# Substitutions in an antibody Fv against an Erythrobacteraceae transcriptional regulator

The target was a transcriptional regulator from Erythrobacteraceae.

Target sequence: MDVRTRLATNMKALRKARGWSQEALADEAGLDRTYVSGIERKVKNPTITVIERIAVALGCPLGELLD

Starting Fv, numbered sequentially along each chain: VH: EVQLQQSGPELVKPGASVKMSCKASGYTLNFQPMHWVKQKPGQGLEWIGFIYPEIDLTKYNEKFKGKATLTSDKSSSTAYMELSSLTSKDSAVYYCARAAGYSIYLAYWGQGTTLTVSS VL: DVLMTQTPLSLPVSLGDQASISCRSSQSLVDSEGYNNLEWYLQKPGQSPKLLIYKASNRASGVPDRFSGSGSGTDFTLKISRVEAEDLGVYYCFQRLISPRTFGGGTKLEIK

Predicted structure:
Amino acid sequence: MDVRTRLATNMKALRKARGWSQEALADEAGLDRTYVSGIERKVKNPTITVIERIAVALGCPLGELLD
Amino acid sequence: EVQLQQSGPELVKPGASVKMSCKASGYTLNFQPMHWVKQKPGQGLEWIGFIYPEIDLTKYNEKFKGKATLTSDKSSSTAYMELSSLTSKDSAVYYCARAAGYSIYLAYWGQGTTLTVSS
Amino acid sequence: DVLMTQTPLSLPVSLGDQASISCRSSQSLVDSEGYNNLEWYLQKPGQSPKLLIYKASNRASGVPDRFSGSGSGTDFTLKISRVEAEDLGVYYCFQRLISPRTFGGGTKLEIK
């Protein structure tokens, strides 16, 4: 499974486990709401720093998003 | 349980700047962002913005861009807000607040810092 | 900005009464998951605000079951089934869906 698929799957699973919408995650990570949607639809290739912001917002290590 | 302790009241003249602090202590939760909220006397609440201390990520209500600057010192678990070019409209109580656990809802609030801007 | 209109501005009650507070938003607060992004806070006299309700209807930890939130879209209600002295203060609704996050103007619950 490629890295964009792993990120999309893990990010969606983590935010849903916390009861967060795409909008809530975007707001906490300082991102546009459509950008979070784009990551989950695998049409975005986010930078490592964007991934770090998502990880911090979700309160998880980077590995949990990327494995 | 997290406790948020804010710095004491400030009396300043118009045109000056002030920097107030919010220190987190007690039961430590993970690196939640610190939010700031303004309450003018007899008026409602306004959300100013937040800062993630771990990565110095900030987000501001557009109304407060240029007025408020959020910073942090993660080694001391302290967040700061600086207000510049003060006028009487900035006289208010300012709260810091944060969520618990993996929540985004503001469960912990500081006691407030009263700012009075008077000539 | 999303305008959050609360009614009434002041609500005098007797202890033990039921109280009802309305919050109306200028835009829908429903997100892509179907959640209503509406919160209620209580600020007791001389105290900081305290979270009561999130996602329109979920009680925060430690909030008594006499508090209930309802509504969806643009119209929301907070009800207190039996008012106690500790419930007195100003109630604020708050939305977080549309930037910037905005509070309502407040409803003061007081003893008549």
């Amino acid at each position: 499974m490629d890295v964009r698929t792993r990120l999309a799957t893990n990010m969606k699973a983590l935010r849903k486990a916390r009861g967060w919408s795409q909008e809530a995650l975007a707001d906490e990570a300082g991102l546009d709401r459509t950008y979070v949607s784009g990551i989950e639809r695998k049409v975005k290739n986010p930078t490592i720093t964007v991934i770090e912001r998502i990880a911090v917002a979700l309160g998880c290590p980077l590995g949990e998003l990327l494995d | 349980e997290v406790q948020l302790q804010q710095s004491g009241p400030e009396l300043v003249k118009p045109g000056a700047s002030v920097k107030m602090s919010c220190k987190a202590s007690g039961y430590t939760l993970n690196f939640q962002p610190m939010h700031w909220v303004k309450q003018k006397p007899g008026q409602g609440l306004e959300w100013i913005g937040f800062i993630y201390p771990e990565i110095d990520l900030t987000k501001y209500n557009e109304k407060f861009k240029g007025k408020a600057t959020l910073t942090s010192d993660k080694s001391s678990s302290t967040a700061y807000m600086e207000l510049s070019s003060l006028t009487s409209k900035d006289s208010a109580v300012y709260y810091c607040a944060r969520a618990a656990g993996y929540s985004i809802y503001l469960a912990y609030w500081g006691q407030g810092t009263t700012l009075t801007v008077s000539s | 900005d999303v305008l959050m209109t609360q009614t009434p501005l002041s609500l005098p009650v007797s202890l033990g009464d039921q109280a009802s507070i309305s919050c109306r938003s200028s835009q829908s607060l429903v997100d892509s998951e179907g959640y209503n992004n509406l919160e209620w806070y209580l600020q007791k006299p001389g105290q900081s605000p305290k979270l009561l309700i999130y996602k329109a209807s979920n009680r925060a930890s430690g909030v008594p079951d006499r508090f209930s939130g309802s509504g969806s879209g643009t119209d929301f209600t907070l009800k207190i089934s039996r008012v106690e002295a500790e419930d007195l203060g100003v109630y604020y609704c708050f939305q977080r869906l549309i930037s910037p996050r905005t509070f309502g103007g407040g409803t003061k619950l007081e003893i008549k």

All structures and binding effects described here were computed rather than measured.

## Heavy Ile55Val

Against the running best, initially the starting design, heavy Ile55Val was predicted to lose on binding. In CDR-H2, the isoleucine had rested against Glu52, Arg53 and Val56 of a target helix. Valine is one carbon smaller and may have covered this surface less fully, although the variant could not be positioned reliably.

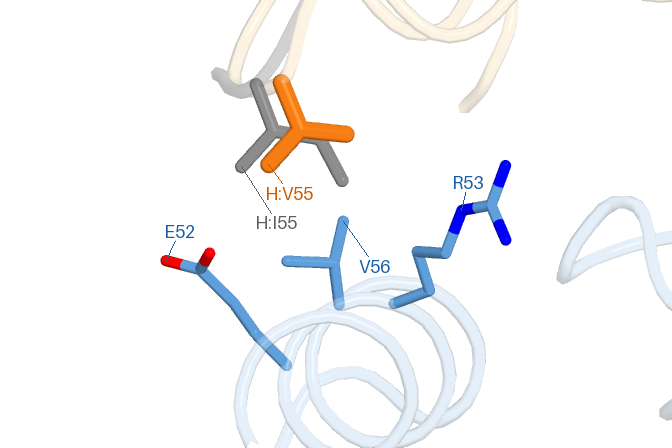
Heavy Ile55Val, with the old side chain in gray, the new one in orange, and target Glu52, Arg53 and Val56 in blue. Only one of the repeated predictions is pictured each time, with dashes for its possible hydrogen bonds; some don't hold up in repeat predictions, and the text doesn't count them.

## Heavy Pro33Ala

The target was predicted to associate more readily with the heavy Pro33Ala variant, which became the running best. The CDR-H1 proline had only grazed target Glu28, and alanine made no lasting contact. Heavy Tyr52 also lost its hydrogen bond to the backbone of target Glu28, so the contacts did not explain the gain.

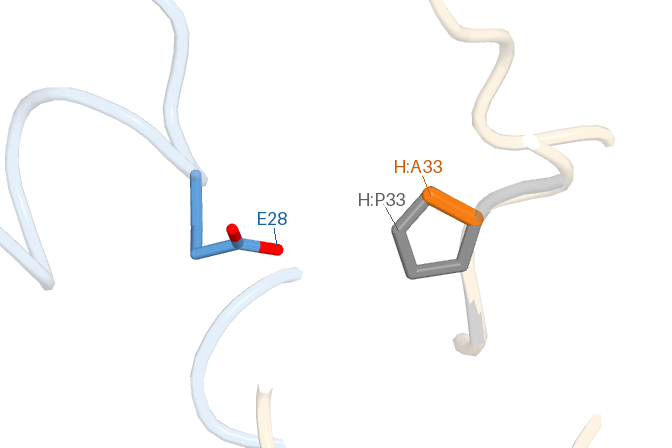
Heavy Pro33Ala beside target Glu28.

## Light Glu33Arg

Light Glu33Arg was computed to be strongly destabilizing for binding. The CDR-L1 glutamate had formed salt bridges with target Arg15 and Lys16 and lain against target Ser21. No dependable arrangement emerged for the variant, but reversing the charge probably turned attraction to this basic patch into repulsion.

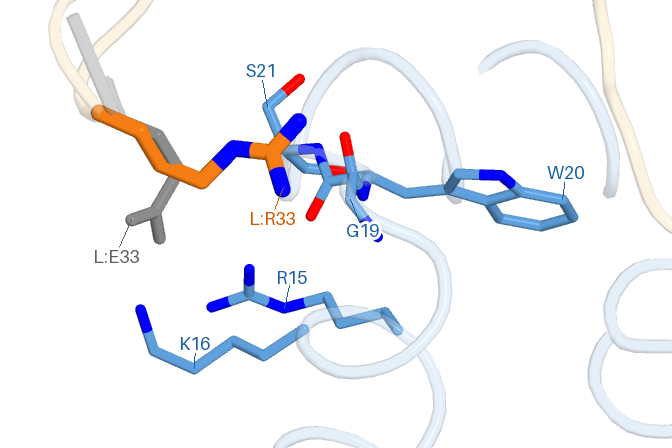
Light Glu33Arg laid onto the earlier design's pose, near target Arg15, Lys16 and Ser21.

## Light Tyr35Glu

According to the structural model, light Tyr35Glu greatly decreased binding. This CDR-L1 tyrosine had made only glancing contact with the target loop of Gly19, Trp20 and Ser21, and the variant's placement was uncertain. Such modest contacts did not account for so large a loss, although the ring may have helped to shape CDR-L1.

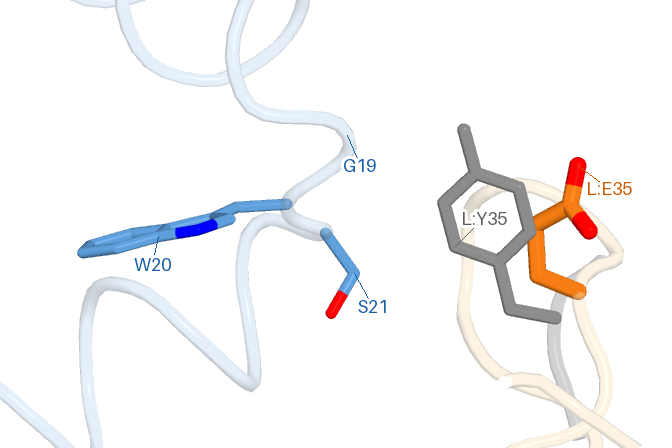
Light Tyr35Glu with target Gly19, Trp20 and Ser21.

## Light Tyr35Arg

In the predictions, light Tyr35Arg appeared to compromise binding severely. Whereas tyrosine had skimmed target Gly19, Trp20 and Ser21, arginine could not be placed with confidence. Since both charges fared badly, the likelier cause was the loss of a neutral aromatic ring, whatever the sign of its replacement.

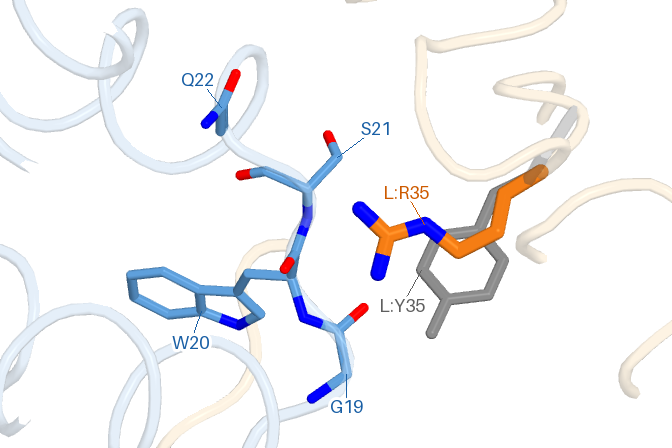
Light Tyr35Arg superimposed on the earlier design's pose, with target Gly19 to Gln22.

## Heavy Ile55Val

When heavy Ile55Val was compared with the running best, now containing heavy Ala33, the predicted advantage again went to the running best. Valine kept the isoleucine's contacts with target Glu52 and Val56 but lost that with target Arg53. This suggested that the shorter side chain could not span the whole patch.

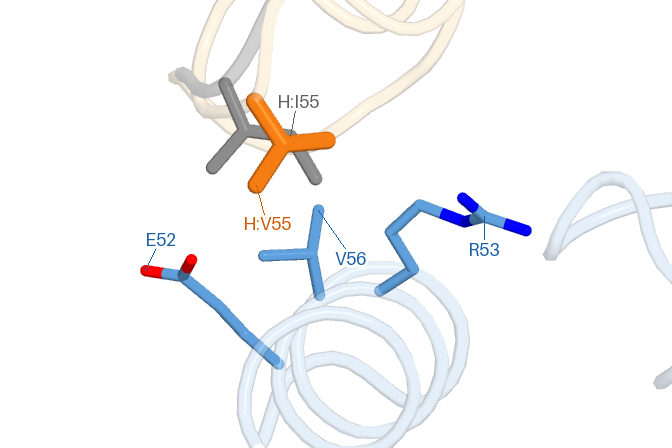
Heavy Ile55Val beside target Glu52, Arg53 and Val56.

## Light Ser32Tyr

Light Ser32Tyr was predicted to lose heavily to the running best. The CDR-L1 serine had hydrogen-bonded to target Glu23 through both its backbone and its side chain. The variant's binding geometry was unresolved, but tyrosine holds its hydroxyl much farther from the backbone and probably could not reproduce this compact arrangement.

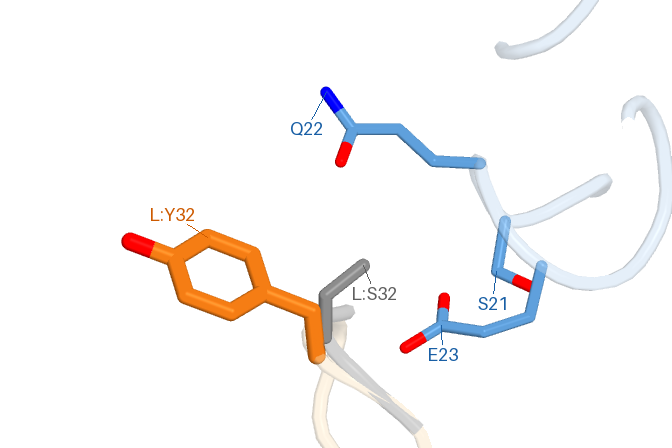
Light Ser32Tyr laid onto the earlier design's pose, with target Ser21, Gln22 and Glu23.

## Heavy Glu54Leu

The heavy Glu54Leu variant was expected to associate with the target more readily, and the substitution joined heavy Pro33Ala in the running best. The CDR-H2 glutamate had no persistent target contact, whereas leucine brushed target Val56. A nonpolar side chain plausibly suited that valine better, although with so faint a contact, removal of the charge may have mattered as much.

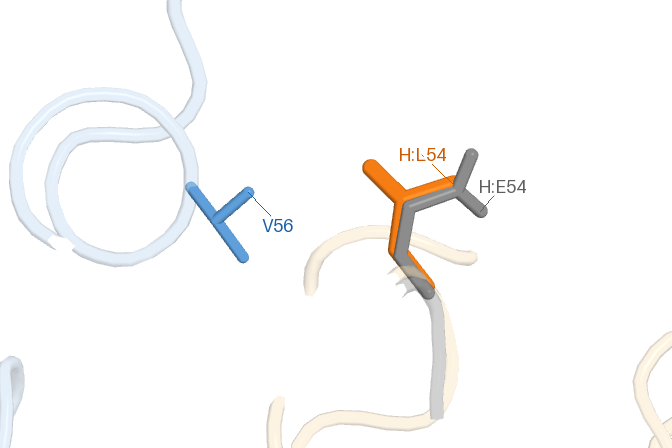
Heavy Glu54Leu next to target Val56.

## Light Leu97Pro

The computed effect of light Leu97Pro was to destabilize binding. Both leucine and proline lay against target Glu23 from this CDR-L3 position, so the contacts offered no explanation. Proline restricts the backbone and lacks an amide hydrogen, either of which may have disturbed the loop.

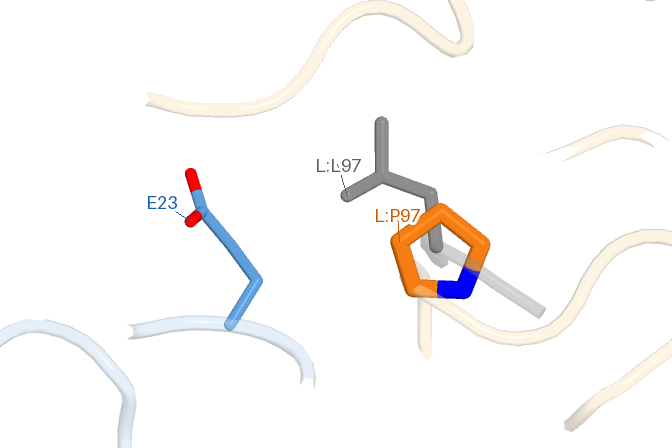
Light Leu97Pro with target Glu23.

## Heavy Tyr52Trp

In the model, heavy Tyr52Trp sharply decreased binding. The CDR-H2 tyrosine had hydrogen-bonded to the side chain of target Glu28 while packing against target Val56 and Ala57. Tryptophan preserved the packing but bonded to the backbone of that glutamate instead. Losing the bond to the carboxylate, perhaps together with the added bulk, was the probable cost.

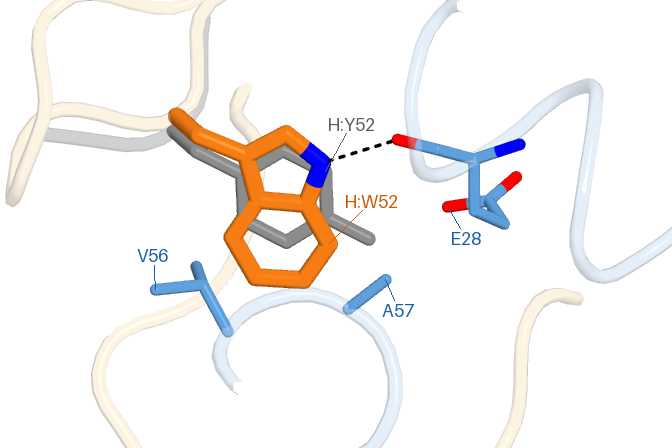
Heavy Tyr52Trp among target Glu28, Val56 and Ala57.

## Heavy Ile55Leu

Heavy Ile55Leu appeared from the calculations to compromise binding greatly. Like isoleucine, leucine contacted target Glu52, Arg53 and Val56, but elsewhere light Tyr35 lost its packing against target Gly19. The local contacts left the penalty unexplained. Together with the valine results, it suggested that both the length and the branching of isoleucine mattered.

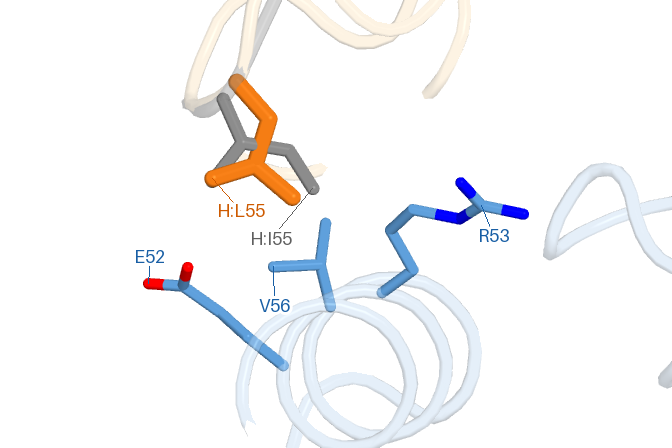
Heavy Ile55Leu with target Glu52, Arg53 and Val56.

## Heavy Phe31Leu

Between heavy Phe31Leu and the running best, predicted binding favored the running best. The CDR-H1 phenylalanine had lain against target Gly59, whereas leucine merely grazed target Val56. Glycine leaves the backbone exposed, and a broad, flat ring may have covered it in a way that leucine could not.

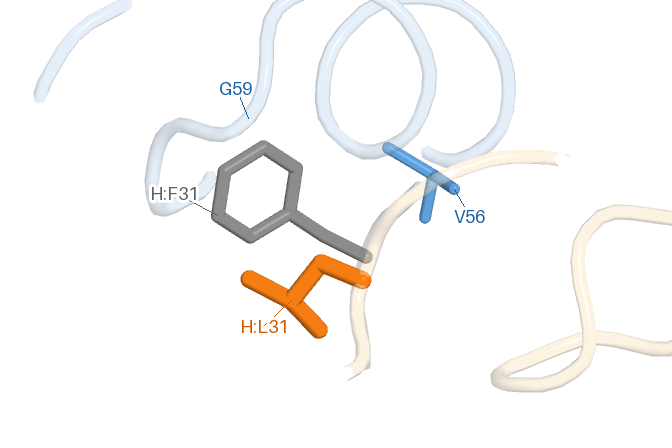
Heavy Phe31Leu near target Val56 and Gly59.

## Heavy Tyr52Arg

Against the running best, heavy Tyr52Arg was predicted to win on binding, and it was carried forward with heavy Pro33Ala + Glu54Leu. Arginine retained the packing against target Val56 and Ala57, replaced the hydrogen bond to the side chain of target Glu28 with a salt bridge, and also bonded to that residue's backbone. Heavy Leu54 now settled against target Val56.

Because tryptophan had also reached the backbone and fared badly, the salt bridge was the more plausible source of the gain. Arginine seemed to suit this mixed surface, offering an aliphatic stem to its nonpolar part and a positive tip to its carboxylate.

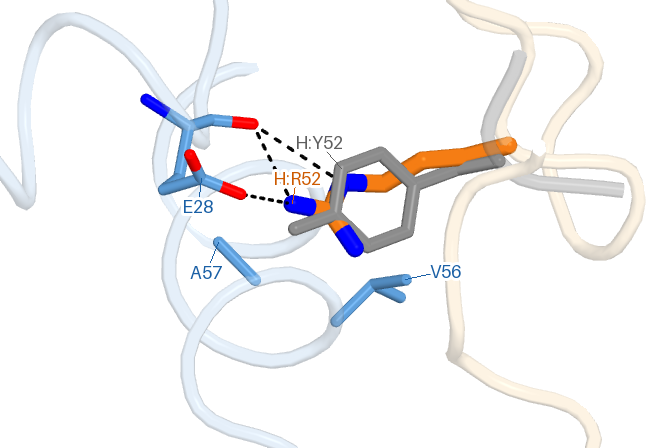
Heavy Tyr52Arg among target Glu28, Val56 and Ala57.

## Light Glu33Trp

The target was predicted to associate far less readily with the light Glu33Trp variant. Tryptophan spread over target Lys16, Gly19, Trp20 and Ser21, but the salt bridges to target Arg15 and Lys16 disappeared, as did the packing of light Tyr35 against target Gly19. As with arginine at this position, the result pointed to a need for negative charge, which broader contact did not replace.

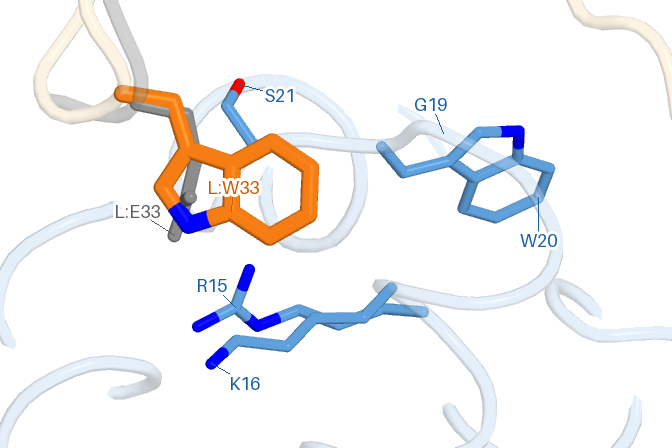
Light Glu33Trp with target Arg15, Lys16, Gly19, Trp20 and Ser21.

## Light Arg101Phe

Light Arg101Phe was modelled as destabilizing for binding. The CDR-L3 arginine had formed salt bridges with target Asp27 and Glu28, whereas phenylalanine scarcely reached the aspartate. Target Glu28 also lost its salt bridge with light Arg96 and its contact with heavy Phe50. New packing between heavy Leu57 and target Gly30 apparently did not offset the disruption of this charged network.

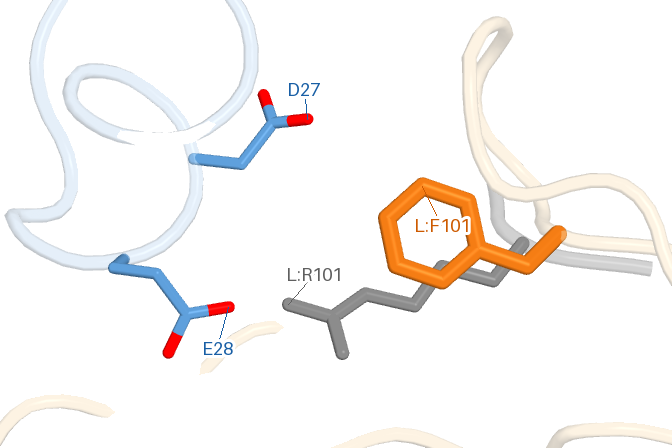
Light Arg101Phe beside target Asp27 and Glu28.

## Heavy Phe50Trp

According to the model, heavy Phe50Trp left binding essentially unaffected, and it was not retained. Both rings rested against target Glu28 from CDR-H2. Tryptophan added contact with target Gly30, while heavy Leu57 lost contact with target Ala29, so the two changes may have cancelled out.

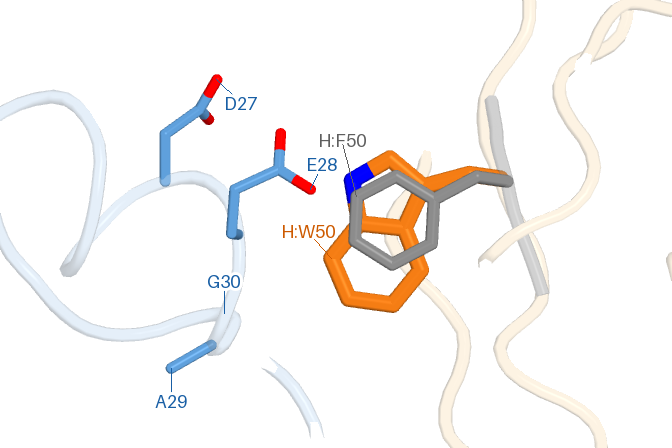
Heavy Phe50Trp with target Asp27, Glu28, Ala29 and Gly30.

## Heavy Tyr102Leu

Heavy Tyr102Leu appeared to be neutral for predicted binding, and the running best kept its tyrosine. This CDR-H3 residue had contacted target Arg18 and Gly59, of which leucine retained only the glycine. The ring's contact with the arginine therefore seemed to contribute little.

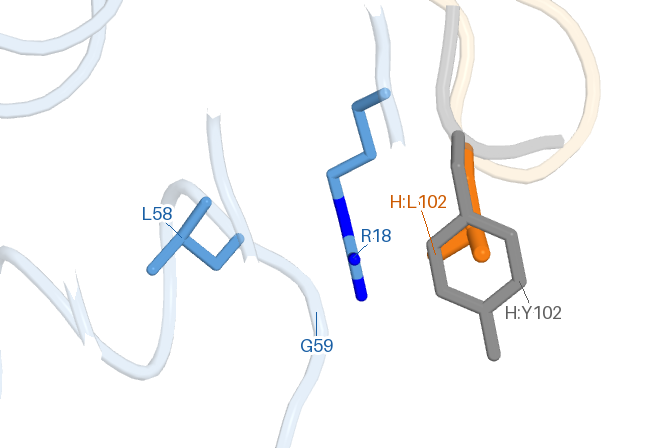
Heavy Tyr102Leu near target Arg18, Leu58 and Gly59.

## The resulting design and the target's preferences

The best design overall carried heavy Pro33Ala + Tyr52Arg + Glu54Leu with an unchanged light chain. It was predicted to bind far better than the starting design, and its interface was modelled with confidence.

Final sequence: VH: EVQLQQSGPELVKPGASVKMSCKASGYTLNFQAMHWVKQKPGQGLEWIGFIRPLIDLTKYNEKFKGKATLTSDKSSSTAYMELSSLTSKDSAVYYCARAAGYSIYLAYWGQGTTLTVSS VL: DVLMTQTPLSLPVSLGDQASISCRSSQSLVDSEGYNNLEWYLQKPGQSPKLLIYKASNRASGVPDRFSGSGSGTDFTLKISRVEAEDLGVYYCFQRLISPRTFGGGTKLEIK

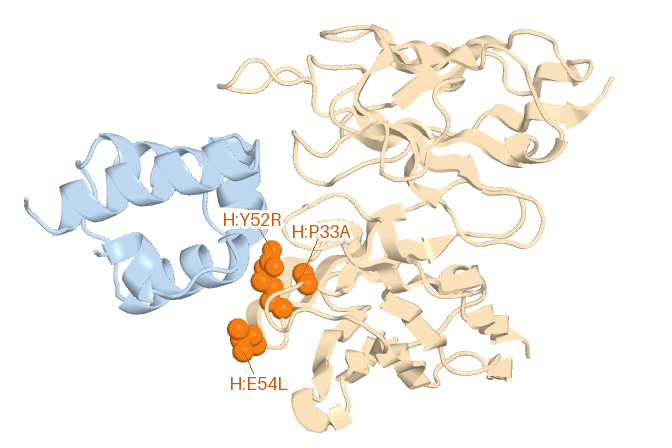
The whole final complex, with the target in pale blue, the binder in pale orange and the side chains of heavy Pro33Ala + Tyr52Arg + Glu54Leu as orange spheres.

The predictions favored a binder that complemented the target's charged patches. Target Glu28 was met by heavy Arg52, light Arg96 and light Arg101, and target Asp27 by light Arg101 and heavy Lys59, although light Arg96 and heavy Lys59 were never varied. Target Arg15 and Lys16 were best served by the acidic light Glu33, and target Glu23 by the small, hydrogen-bonding light Ser32.

Around target Val56, the predictions favored nonpolar side chains of particular shapes, namely heavy Ile55, Leu54 and Phe31. They also preferred alanine to proline at heavy position 33 and tyrosine to either charged residue at light position 35, for reasons the contacts left open. Heavy position 50 tolerated a larger aromatic ring, and heavy position 102 a leucine.

The predictions weighed against trading salt bridges for aromatic packing, reversing the charge at light position 33, and reshaping heavy Ile55 even conservatively. They likewise disfavored tyrosine at light position 32, proline at light position 97 and tryptophan at heavy position 52.